Designing a small binder for a Brachyspira TPR protein

The target is a putative tetratricopeptide repeat (TPR) domain-containing protein from Brachyspira hyodysenteriae, possibly just one domain of it.

Target sequence: MLKKAIKLNNNDYSIYNWLGCAYFENKDFINAEKIFKKSIELNADNPSNYHFLGRIYRENKDFNKSKDYFKQAIKKANENLSKQIDIENSTNILGISYYFTQDYNKTIEILDEALKINENEYLYLYIGKSYKELKNTEKAKESFNNSLKINNNFYEARKELENLN

The starting design, an 84-residue minibinder: VDEKERKVLIRFLRRLARELEEAGSEEDIPPELRVEAEFLRRALRELIENVRGDSPRYPAQMHELGSDLSRFFSKVRRWRRARR

Backbone model:
């Protein structure tokens, strides 16, 4: 009884991370918000929950709450990195969250480090978006092309590249 | 997690299964990655059935399979970049 209850409790809160992502992908931001907040109640240390809440409030144009959630994502990611836990996820979330707080040079620095660990098209996307905000069109185009080299069907990177032309 | 939420999760997992099939079917993909994609797709199908049946096993399955999927897609992304 007790062993089963502990296993279910320890595993059950991770369901809410997956479920929140599922709602977010479907653009069901009302249910996504509800589920990510529930995920935080069960595990306050996952920076992804705060990051996606920041994204949700930005979509709803509540920029004050959006900024607060991105700052919480940054705080939690830095705490994890200082403990050398959840390194890949925390590094990615840290760099991308800095983009949404307009710290574009930090985004580039951190995501360049993340690329040494594991390449993914989203890292190049946010590096490119950061270079665009810094008015470095040449490096922005290069970054978006690198994103498309990883995933040629990545619509967001293709759209960004088209807008620079 | 209620029945409505499990249906949303199942729809998401089915999308991941399609991504696995697409990745494993890419032209010139290394045979070892194609085989790995097939194994992961079968594991994902089992997970979907356990979620549908509300098996107490599926939360732990999700955690373990998520890690395996992440490593697999990392290998695929690395291969895609290198073939240029």
């Amino acid at each position: 009884m007790l062993k089963k209850a502990i296993k279910l409790n320890n595993n059950d809160y991770s369901i809410y991370n997956w479920l929140g992502c599922a709602y977010f992908e479907n653009k069901d931001f009302i249910n996504a918000e509800k589920i990510f907040k529930k995920s935080i109640e069960l595990n306050a240390d996952n920076p992804s929950n705060y990051h996606f809440l920041g994204r949700i409030y930005r979509e709803n144009k509540d920029f004050n709450k959006s900024k607060d959630y991105f700052k919480q994502a940054i705080k939690k990611a830095n705490e994890n990195l200082s403990k050398q836990i959840d390194i890949e996820n925390s590094t990615n979330i840290l760099g991308i969250s800095y983009y949404f707080t307009q710290d574009y040079n930090k985004t580039i620095e951190i995501l360049d480090e993340a690329l040494k660990i594991n390449e993914n098209e989203y890292l190049y996307l946010y590096i490119g978006k950061s270079y665009k905000e810094l008015k470095n069109t040449e490096k922005a185009k290069e970054s978006f092309n690198n994103s498309l080299k990883i995933n040629n069907n990545f619509y967001e990177a293709r759209k960004e590249l088209e807008n620079l032309n | 997690v209620d029945e409505k939420e499990r249906k949303v999760l199942i729809r998401f997992l089915r999308r991941l299964a399609r991504e696995l099939e697409e990745a494993g079917s890419e032209e010139d993909i290394p045979p070892e990655l194609r085989v790995e994609a097939e194994f992961l797709r079968r594991a994902l199908r089992e997970l979907i059935e356990n979620v549908r049946g509300d098996s107490p096993r599926y939360p732990a399955q999700m955690h373990e399979l998520g890690s395996d999927l992440s490593r697999f897609f990392s290998k695929v992304r690395r291969w895609r970049r290198a073939r240029r």

The site has two parts. Helices near the target's N-terminus present Ile15, Trp18, Leu19, Ala22, Tyr23 and Glu25 to the binder's first helix and the start of its third. The far end of that third helix meets the target's Asn118 to Asn120 loop and nearby Lys149 and Ile150. All structures and binding outcomes here are computed, not measured.

Each step makes substitutions in the best design so far, and they carry forward only if predicted binding improves.

With tyrosine in place of Glu5 and leucine in place of Met62, the binder is predicted to underperform the starting design. Glu5 originally rests against the target's Leu19, and Met62 against its Ile15 and Trp18. The variant cannot be placed reliably on the target, so there are no new contacts to read and neither substitution can be singled out.

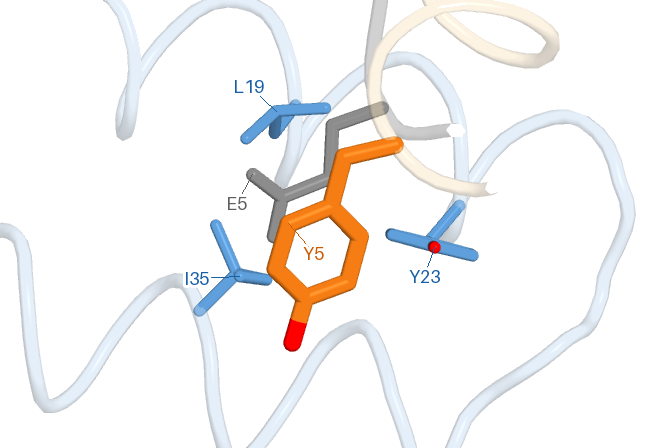
Tyrosine in place of Glu5 near the target's Leu19, Tyr23 and Ile35, with the old side chain gray, the new one orange and target residues blue. Only one of the repeated predictions is pictured each time, with dashes for its possible hydrogen bonds; the text counts only contacts that most of the models share.

The next step tests methionine in place of Val1, and predicted binding is weaker. Valine, in the binder's opening loop, lies against the target's Tyr16, whereas methionine only grazes Ile15 and Leu19. The binder repositions, its Arg77 gaining a salt bridge to the target's Glu88 while Val8 and Leu9 lose hydrophobic contacts. The longer side chain may unseat the first helix.

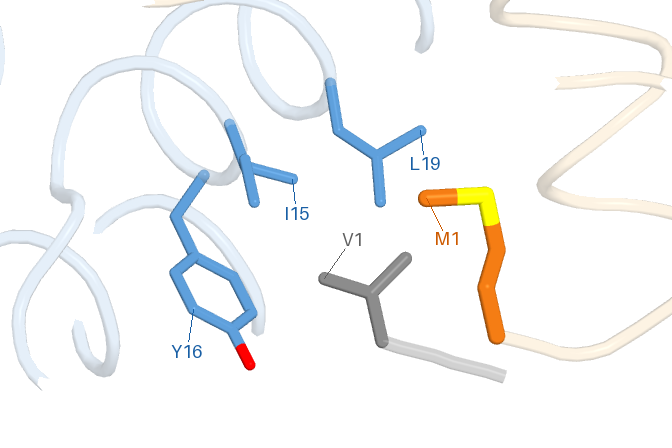
Methionine in place of Val1, with the target's Ile15, Tyr16 and Leu19.

Aspartate in place of Glu5, lysine in place of Leu16 and lysine in place of Arg84 make a stronger predicted hit, which becomes the best design so far. Asp5 keeps the contact with the target's Leu19 and adds a hydrogen bond to Tyr23, perhaps because the shorter acid sits better beside the hydroxyl. Lys16 gives up leucine's contact with the target's Trp18, and Lys84 eases away from the like-charged Lys149. The new bond and reduced repulsion are both plausible causes.

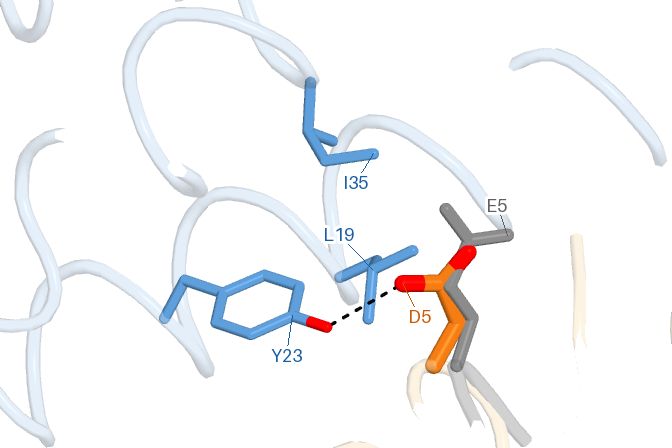
Aspartate in place of Glu5, with the target's Leu19, Tyr23 and Ile35.

With tyrosine in place of Phe12, phenylalanine in place of His63 and phenylalanine in place of Arg81, the binder is predicted to roughly match the best design so far. Tyr12 adds a contact with the target's Cys21, while Phe63 cannot keep histidine's hydrogen bond to Ser14. Phe81 trades a salt bridge with the target's Glu119 for broad contact with Glu119, Tyr124, Asn146, Lys149 and Ile150, plus a backbone hydrogen bond to Lys149. Gains and losses may cancel.

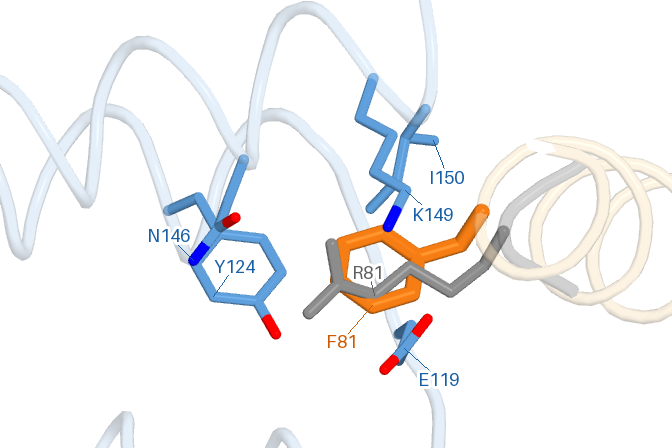
Phenylalanine in place of Arg81, with the target's Glu119, Tyr124, Asn146, Lys149 and Ile150.

Next come isoleucine in place of Phe12 and glutamate in place of Arg78, and predicted binding weakens. Isoleucine still meets the target's Trp18 and Ala22 but not Glu25, suggesting that it covers this surface less well than a ring. However, Glu78 also loses arginine's faint touch on the target's Asn118, and the binder's Lys84 drifts back toward Lys149.

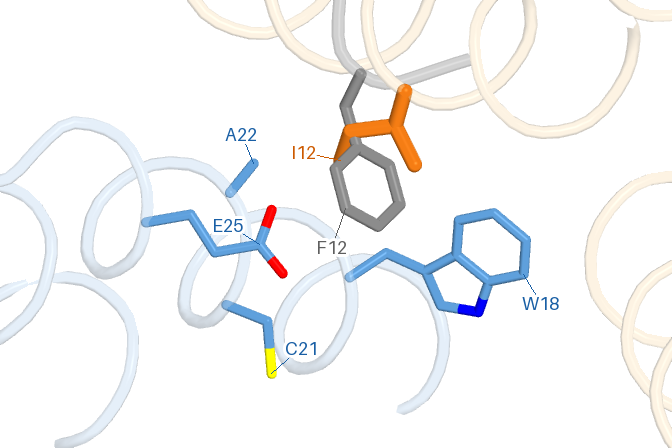
Isoleucine in place of Phe12, with the target's Trp18, Cys21, Ala22 and Glu25.

Tyrosine in place of Phe12, on its own, gives a comparable predicted hit. The ring still spans the target's Trp18, Ala22 and Glu25 and now reaches Cys21. The hydroxyl finds no hydrogen bond to the target, which may explain why it adds nothing.

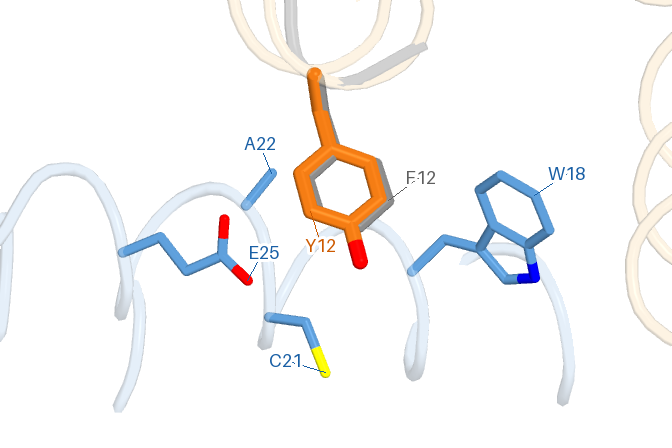
Tyrosine in place of Phe12, with the target's Trp18, Cys21, Ala22 and Glu25.

With serine in place of Met62, the binder is predicted to underperform the best design so far. Serine still touches the target's Trp18, but the binder's neighboring Pro59 slides from Ile15 to Asp12, while Leu9 picks up Ile15. A small polar residue probably buries less of this hydrophobic patch than methionine does.

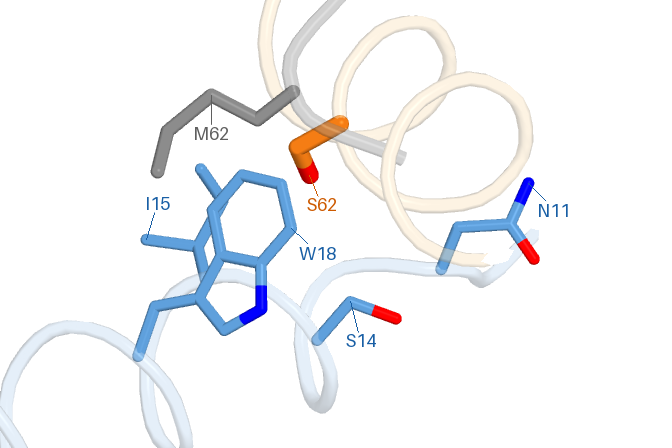
Serine in place of Met62, with the target's Asn11, Ser14, Ile15 and Trp18.

The following step puts isoleucine in place of Leu69, histidine in place of Arg77 and lysine in place of Arg81, and predicted binding is weaker. Ile69 loses a marginal contact with the target's Trp18, while Lys81 preserves the salt bridge to Glu119. His77 touches the target's Asn120 and Ile150 but lacks arginine's hydrogen bond to the Glu119 backbone, and His63 lets go of Ser14. The lost hydrogen bonds are reasonable suspects.

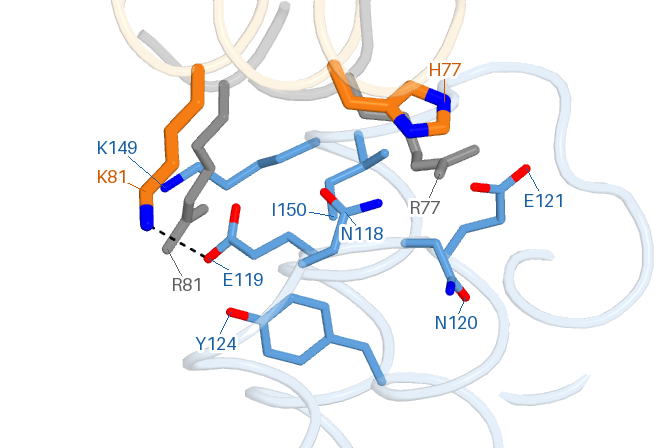
Histidine in place of Arg77 and lysine in place of Arg81, with the target's Glu119, Asn120 and Ile150.

Tyrosine in place of Phe12, threonine in place of Pro59 and tyrosine in place of Arg81 give a weaker predicted hit. Tyr81 gives up the salt bridge but makes the broad contacts seen with phenylalanine and hydrogen-bonds to the target's Tyr124. Thr59 keeps the target's Ile15 but loses Asn11, and the binder's His63 and Val8 lose Ser14 and Leu19, respectively. Since Tyr12 alone is neutral, removing the rigid proline may be the cost, though Tyr81 cannot be cleared.

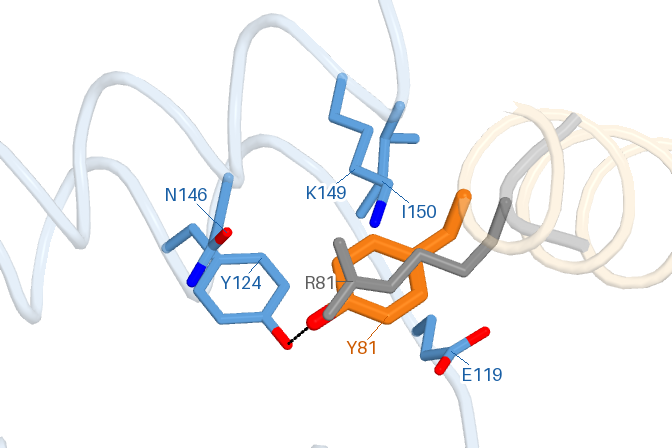
Tyrosine in place of Arg81, with the target's Glu119, Tyr124, Asn146, Lys149 and Ile150.

With lysine in place of Arg11 and phenylalanine in place of Arg81, the binder is predicted to outbind the best design so far, and both carry forward. Position 11 only skims the target's Asn26 before and after. Phe81 again exchanges the salt bridge for a seat among the target's Glu119, Tyr124, Asn146, Lys149 and Ile150, where long side chains offer a ring plenty of nonpolar surface. The binder's Phe12, Met62 and Arg77 also gain contacts. Phe81 is the likelier contributor, though it is not isolated, which hints that Phe63 offsets it in the earlier combination.

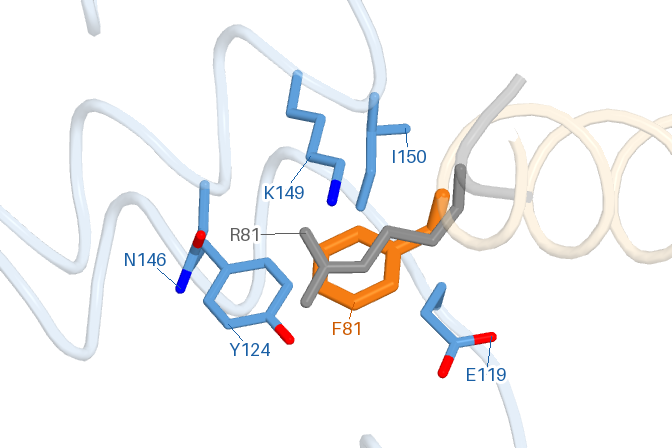
Phenylalanine in place of Arg81, with the target's Glu119, Tyr124, Asn146, Lys149 and Ile150.

Next are serine in place of Met62 and proline in place of Ser74, and predicted binding falls. Ser62 merely brushes the target's Ile15 and Trp18, while position 74 stays marginal at Asn118. The binder moves, pulling Pro59 off the target's Ile15 and Arg77 off Glu119. Proline lacks the amide hydrogen that a helix needs, so it may compound the loss of methionine.

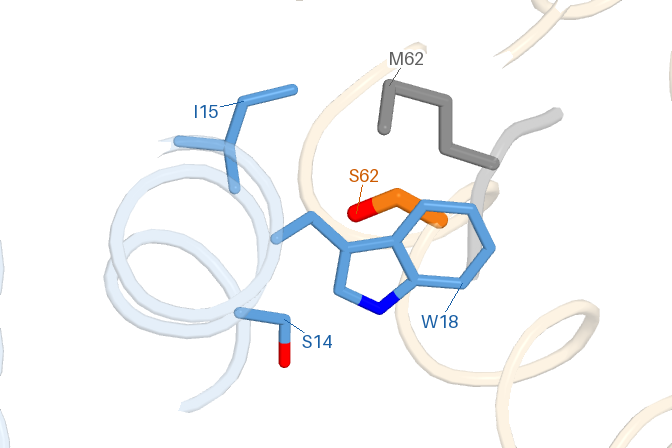
Serine in place of Met62, with the target's Ser14, Ile15 and Trp18.

Serine in place of Met62, alone in this updated design, is a weaker predicted hit. It still touches the target's Ile15 and Trp18, and the binder's Leu69 reaches Trp18, but Leu9 loses Leu19 and Phe12 loses Cys21 and Glu25. Methionine's bulk may help seat the first helix too.

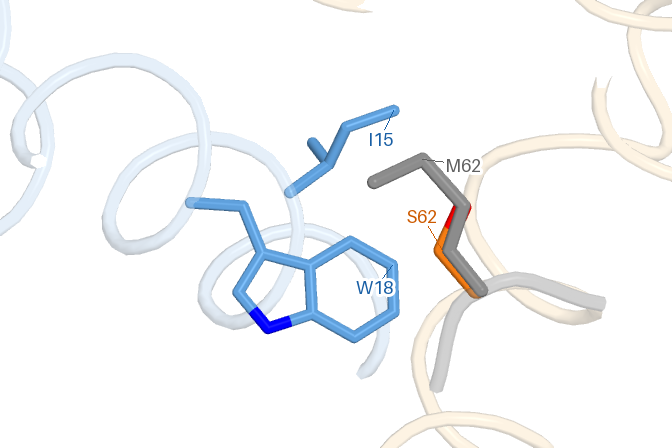
Serine in place of Met62, with the target's Ile15 and Trp18.

With methionine in place of Pro59 and leucine in place of His63, the binder is predicted to underperform the best design so far. Met59 holds the target's Ile15 but not Asn11, and Leu63 swaps the Ser14 hydrogen bond for contact with Asn10 and Asn11. The binder's Leu9 also leaves Trp18 and Leu19. Greasier side chains may be a poor trade along this polar edge.

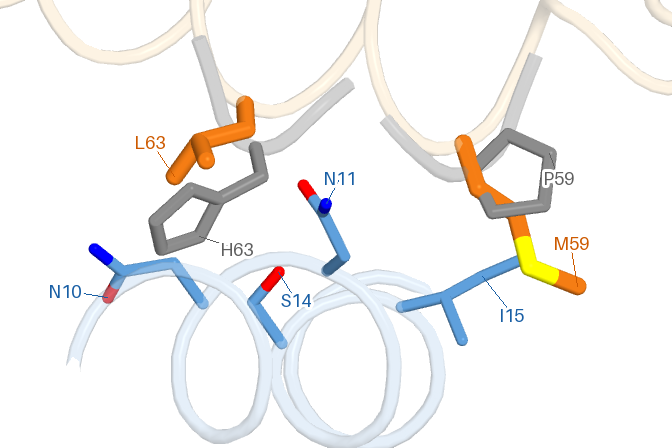
Methionine in place of Pro59 and leucine in place of His63, with the target's Asn10, Asn11, Ser14 and Ile15.

Another step tests glutamate in place of Lys4, and predicted binding is about as strong. Lysine only skirts the target's Tyr23 and Asn31, and glutamate only Tyr23, so the charge here seems to matter little.

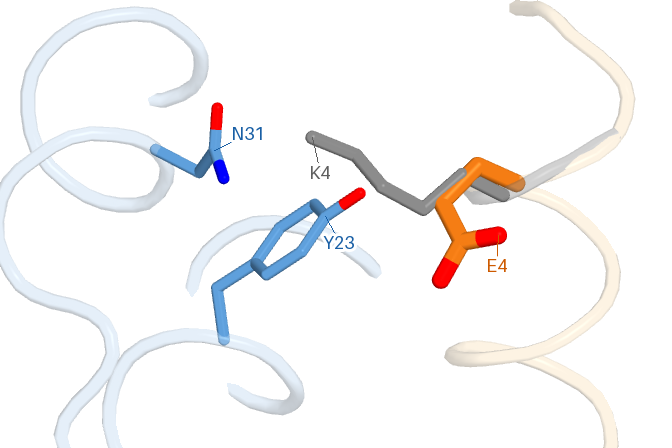
Glutamate in place of Lys4, with the target's Tyr23 and Asn31.

Isoleucine in place of Val8 and tyrosine in place of Arg83 give a comparable predicted hit. Ile8 keeps the target's Ala22 and Tyr23 and exchanges Leu19 for Asn26, while position 83 stays clear of the target. New hydrogen bonds from the binder's Lys11 to Asn26 and Arg80 to the Ile150 backbone bring no net gain.

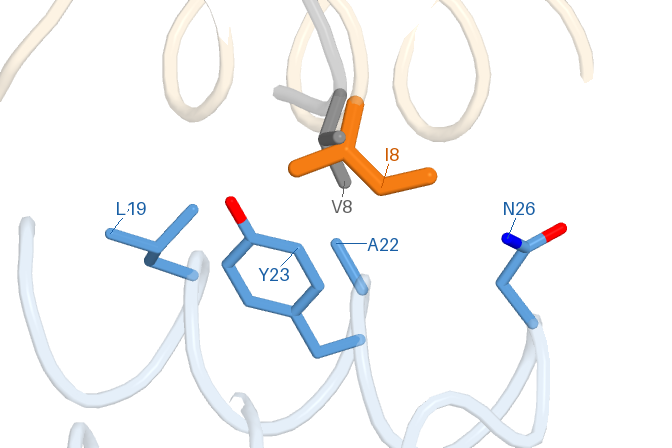
Isoleucine in place of Val8, with the target's Leu19, Ala22, Tyr23 and Asn26.

With glycine in place of Pro59, serine in place of Met62 and asparagine in place of Lys84, the binder is predicted to fall short of the best design so far. Both smaller residues lose the target's Ile15. Asn84 gains a hydrogen bond to the backbone of the target's Lys149, but Phe81 loses its own bond to that residue. Ser62 is costly alone and could suffice to explain this.

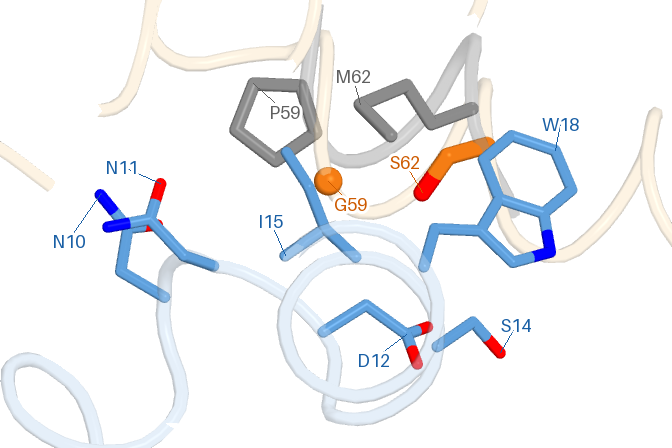
Glycine in place of Pro59 and serine in place of Met62, with the target's Asn11, Asp12, Ile15 and Trp18.

Next come lysine in place of Val1, leucine in place of Arg15 and tyrosine in place of Phe81, and predicted binding is about level. Lys1 leaves the target's Tyr16, Leu15 forfeits the salt bridge to Glu25, Tyr81 retains only Glu119, and Arg77 loses its bond to the Glu119 backbone. The binder's Lys4 gains a salt bridge to the target's Asp28, and Val8 and Lys11 engage Asn26. These may compensate, but the contacts do not fully explain the tie.

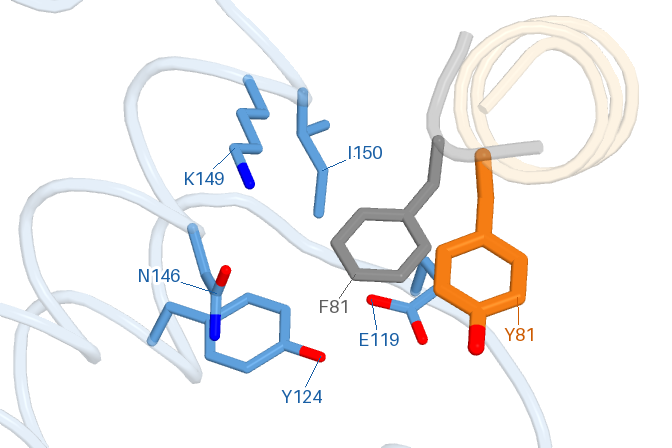
Tyrosine in place of Phe81, with the target's Glu119, Tyr124, Asn146, Lys149 and Ile150.

Isoleucine in place of Lys16 gives a stronger predicted hit and is kept. Lysine makes no lasting contact, and isoleucine only lightly meets the target's Trp18. The binder's Lys11 now hydrogen-bonds to Asn26 and Arg15 lies closer against Glu25, though Leu9 loses Leu19. A nonpolar residue beside the tryptophan may settle the helix, since the direct contact seems too faint to explain the gain.

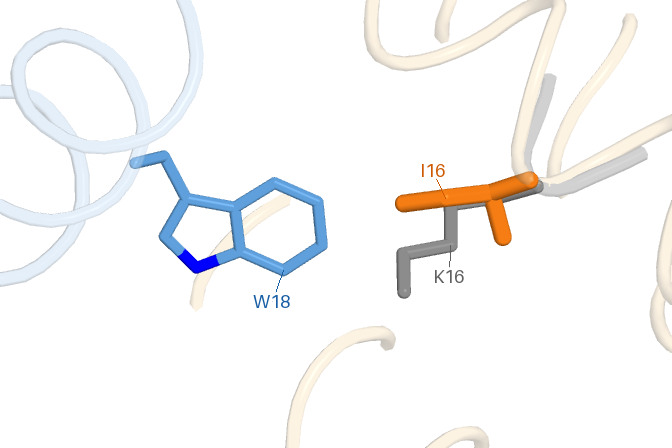
Isoleucine in place of Lys16, with the target's Trp18.

This is the best design overall, carrying Asp5, Lys11, Ile16, Phe81 and Lys84. It is predicted to bind far better than the start, with a confidently modeled interface.

Final sequence: VDEKDRKVLIKFLRRIARELEEAGSEEDIPPELRVEAEFLRRALRELIENVRGDSPRYPAQMHELGSDLSRFFSKVRRWRFARK

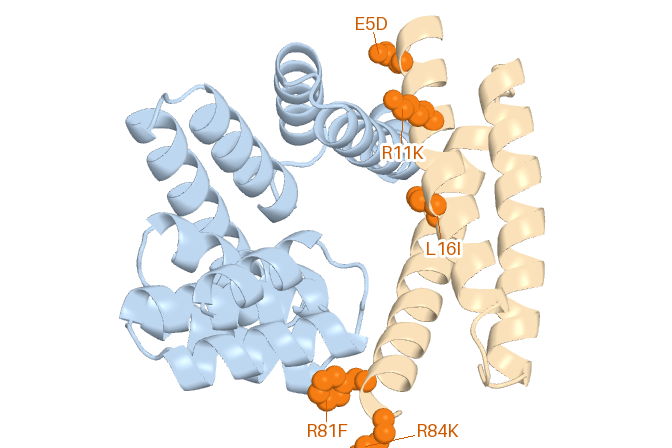
The whole final complex, with the target pale blue, the binder pale orange and side chains that differ from the start as orange spheres.

For this target, the predictions favor hydrophobic cover over its Ile15 and Trp18. On the binder, that means Leu9, Leu13, Tyr58, Pro59 and especially Met62, an aromatic ring at position 12, and isoleucine over lysine at 16. Around this core, the favored designs pair the binder's Asp5, Lys11 and Arg15 with the target's Tyr23, Asn26 and Glu25, although leucine at 15 is tolerated in one combination. At the second patch, they use the binder's Arg77 to reach the target's Glu119 backbone and Phe81 to lie among Tyr124, Lys149 and Ile150, though neither is tested alone.

The predictions argue most clearly against serine at binder position 62 and methionine at position 1. With less certainty, since these substitutions come in groups, they also disfavor replacing the binder's Pro59, His63 or Arg77, putting isoleucine at 12, or placing proline within the third helix at 74.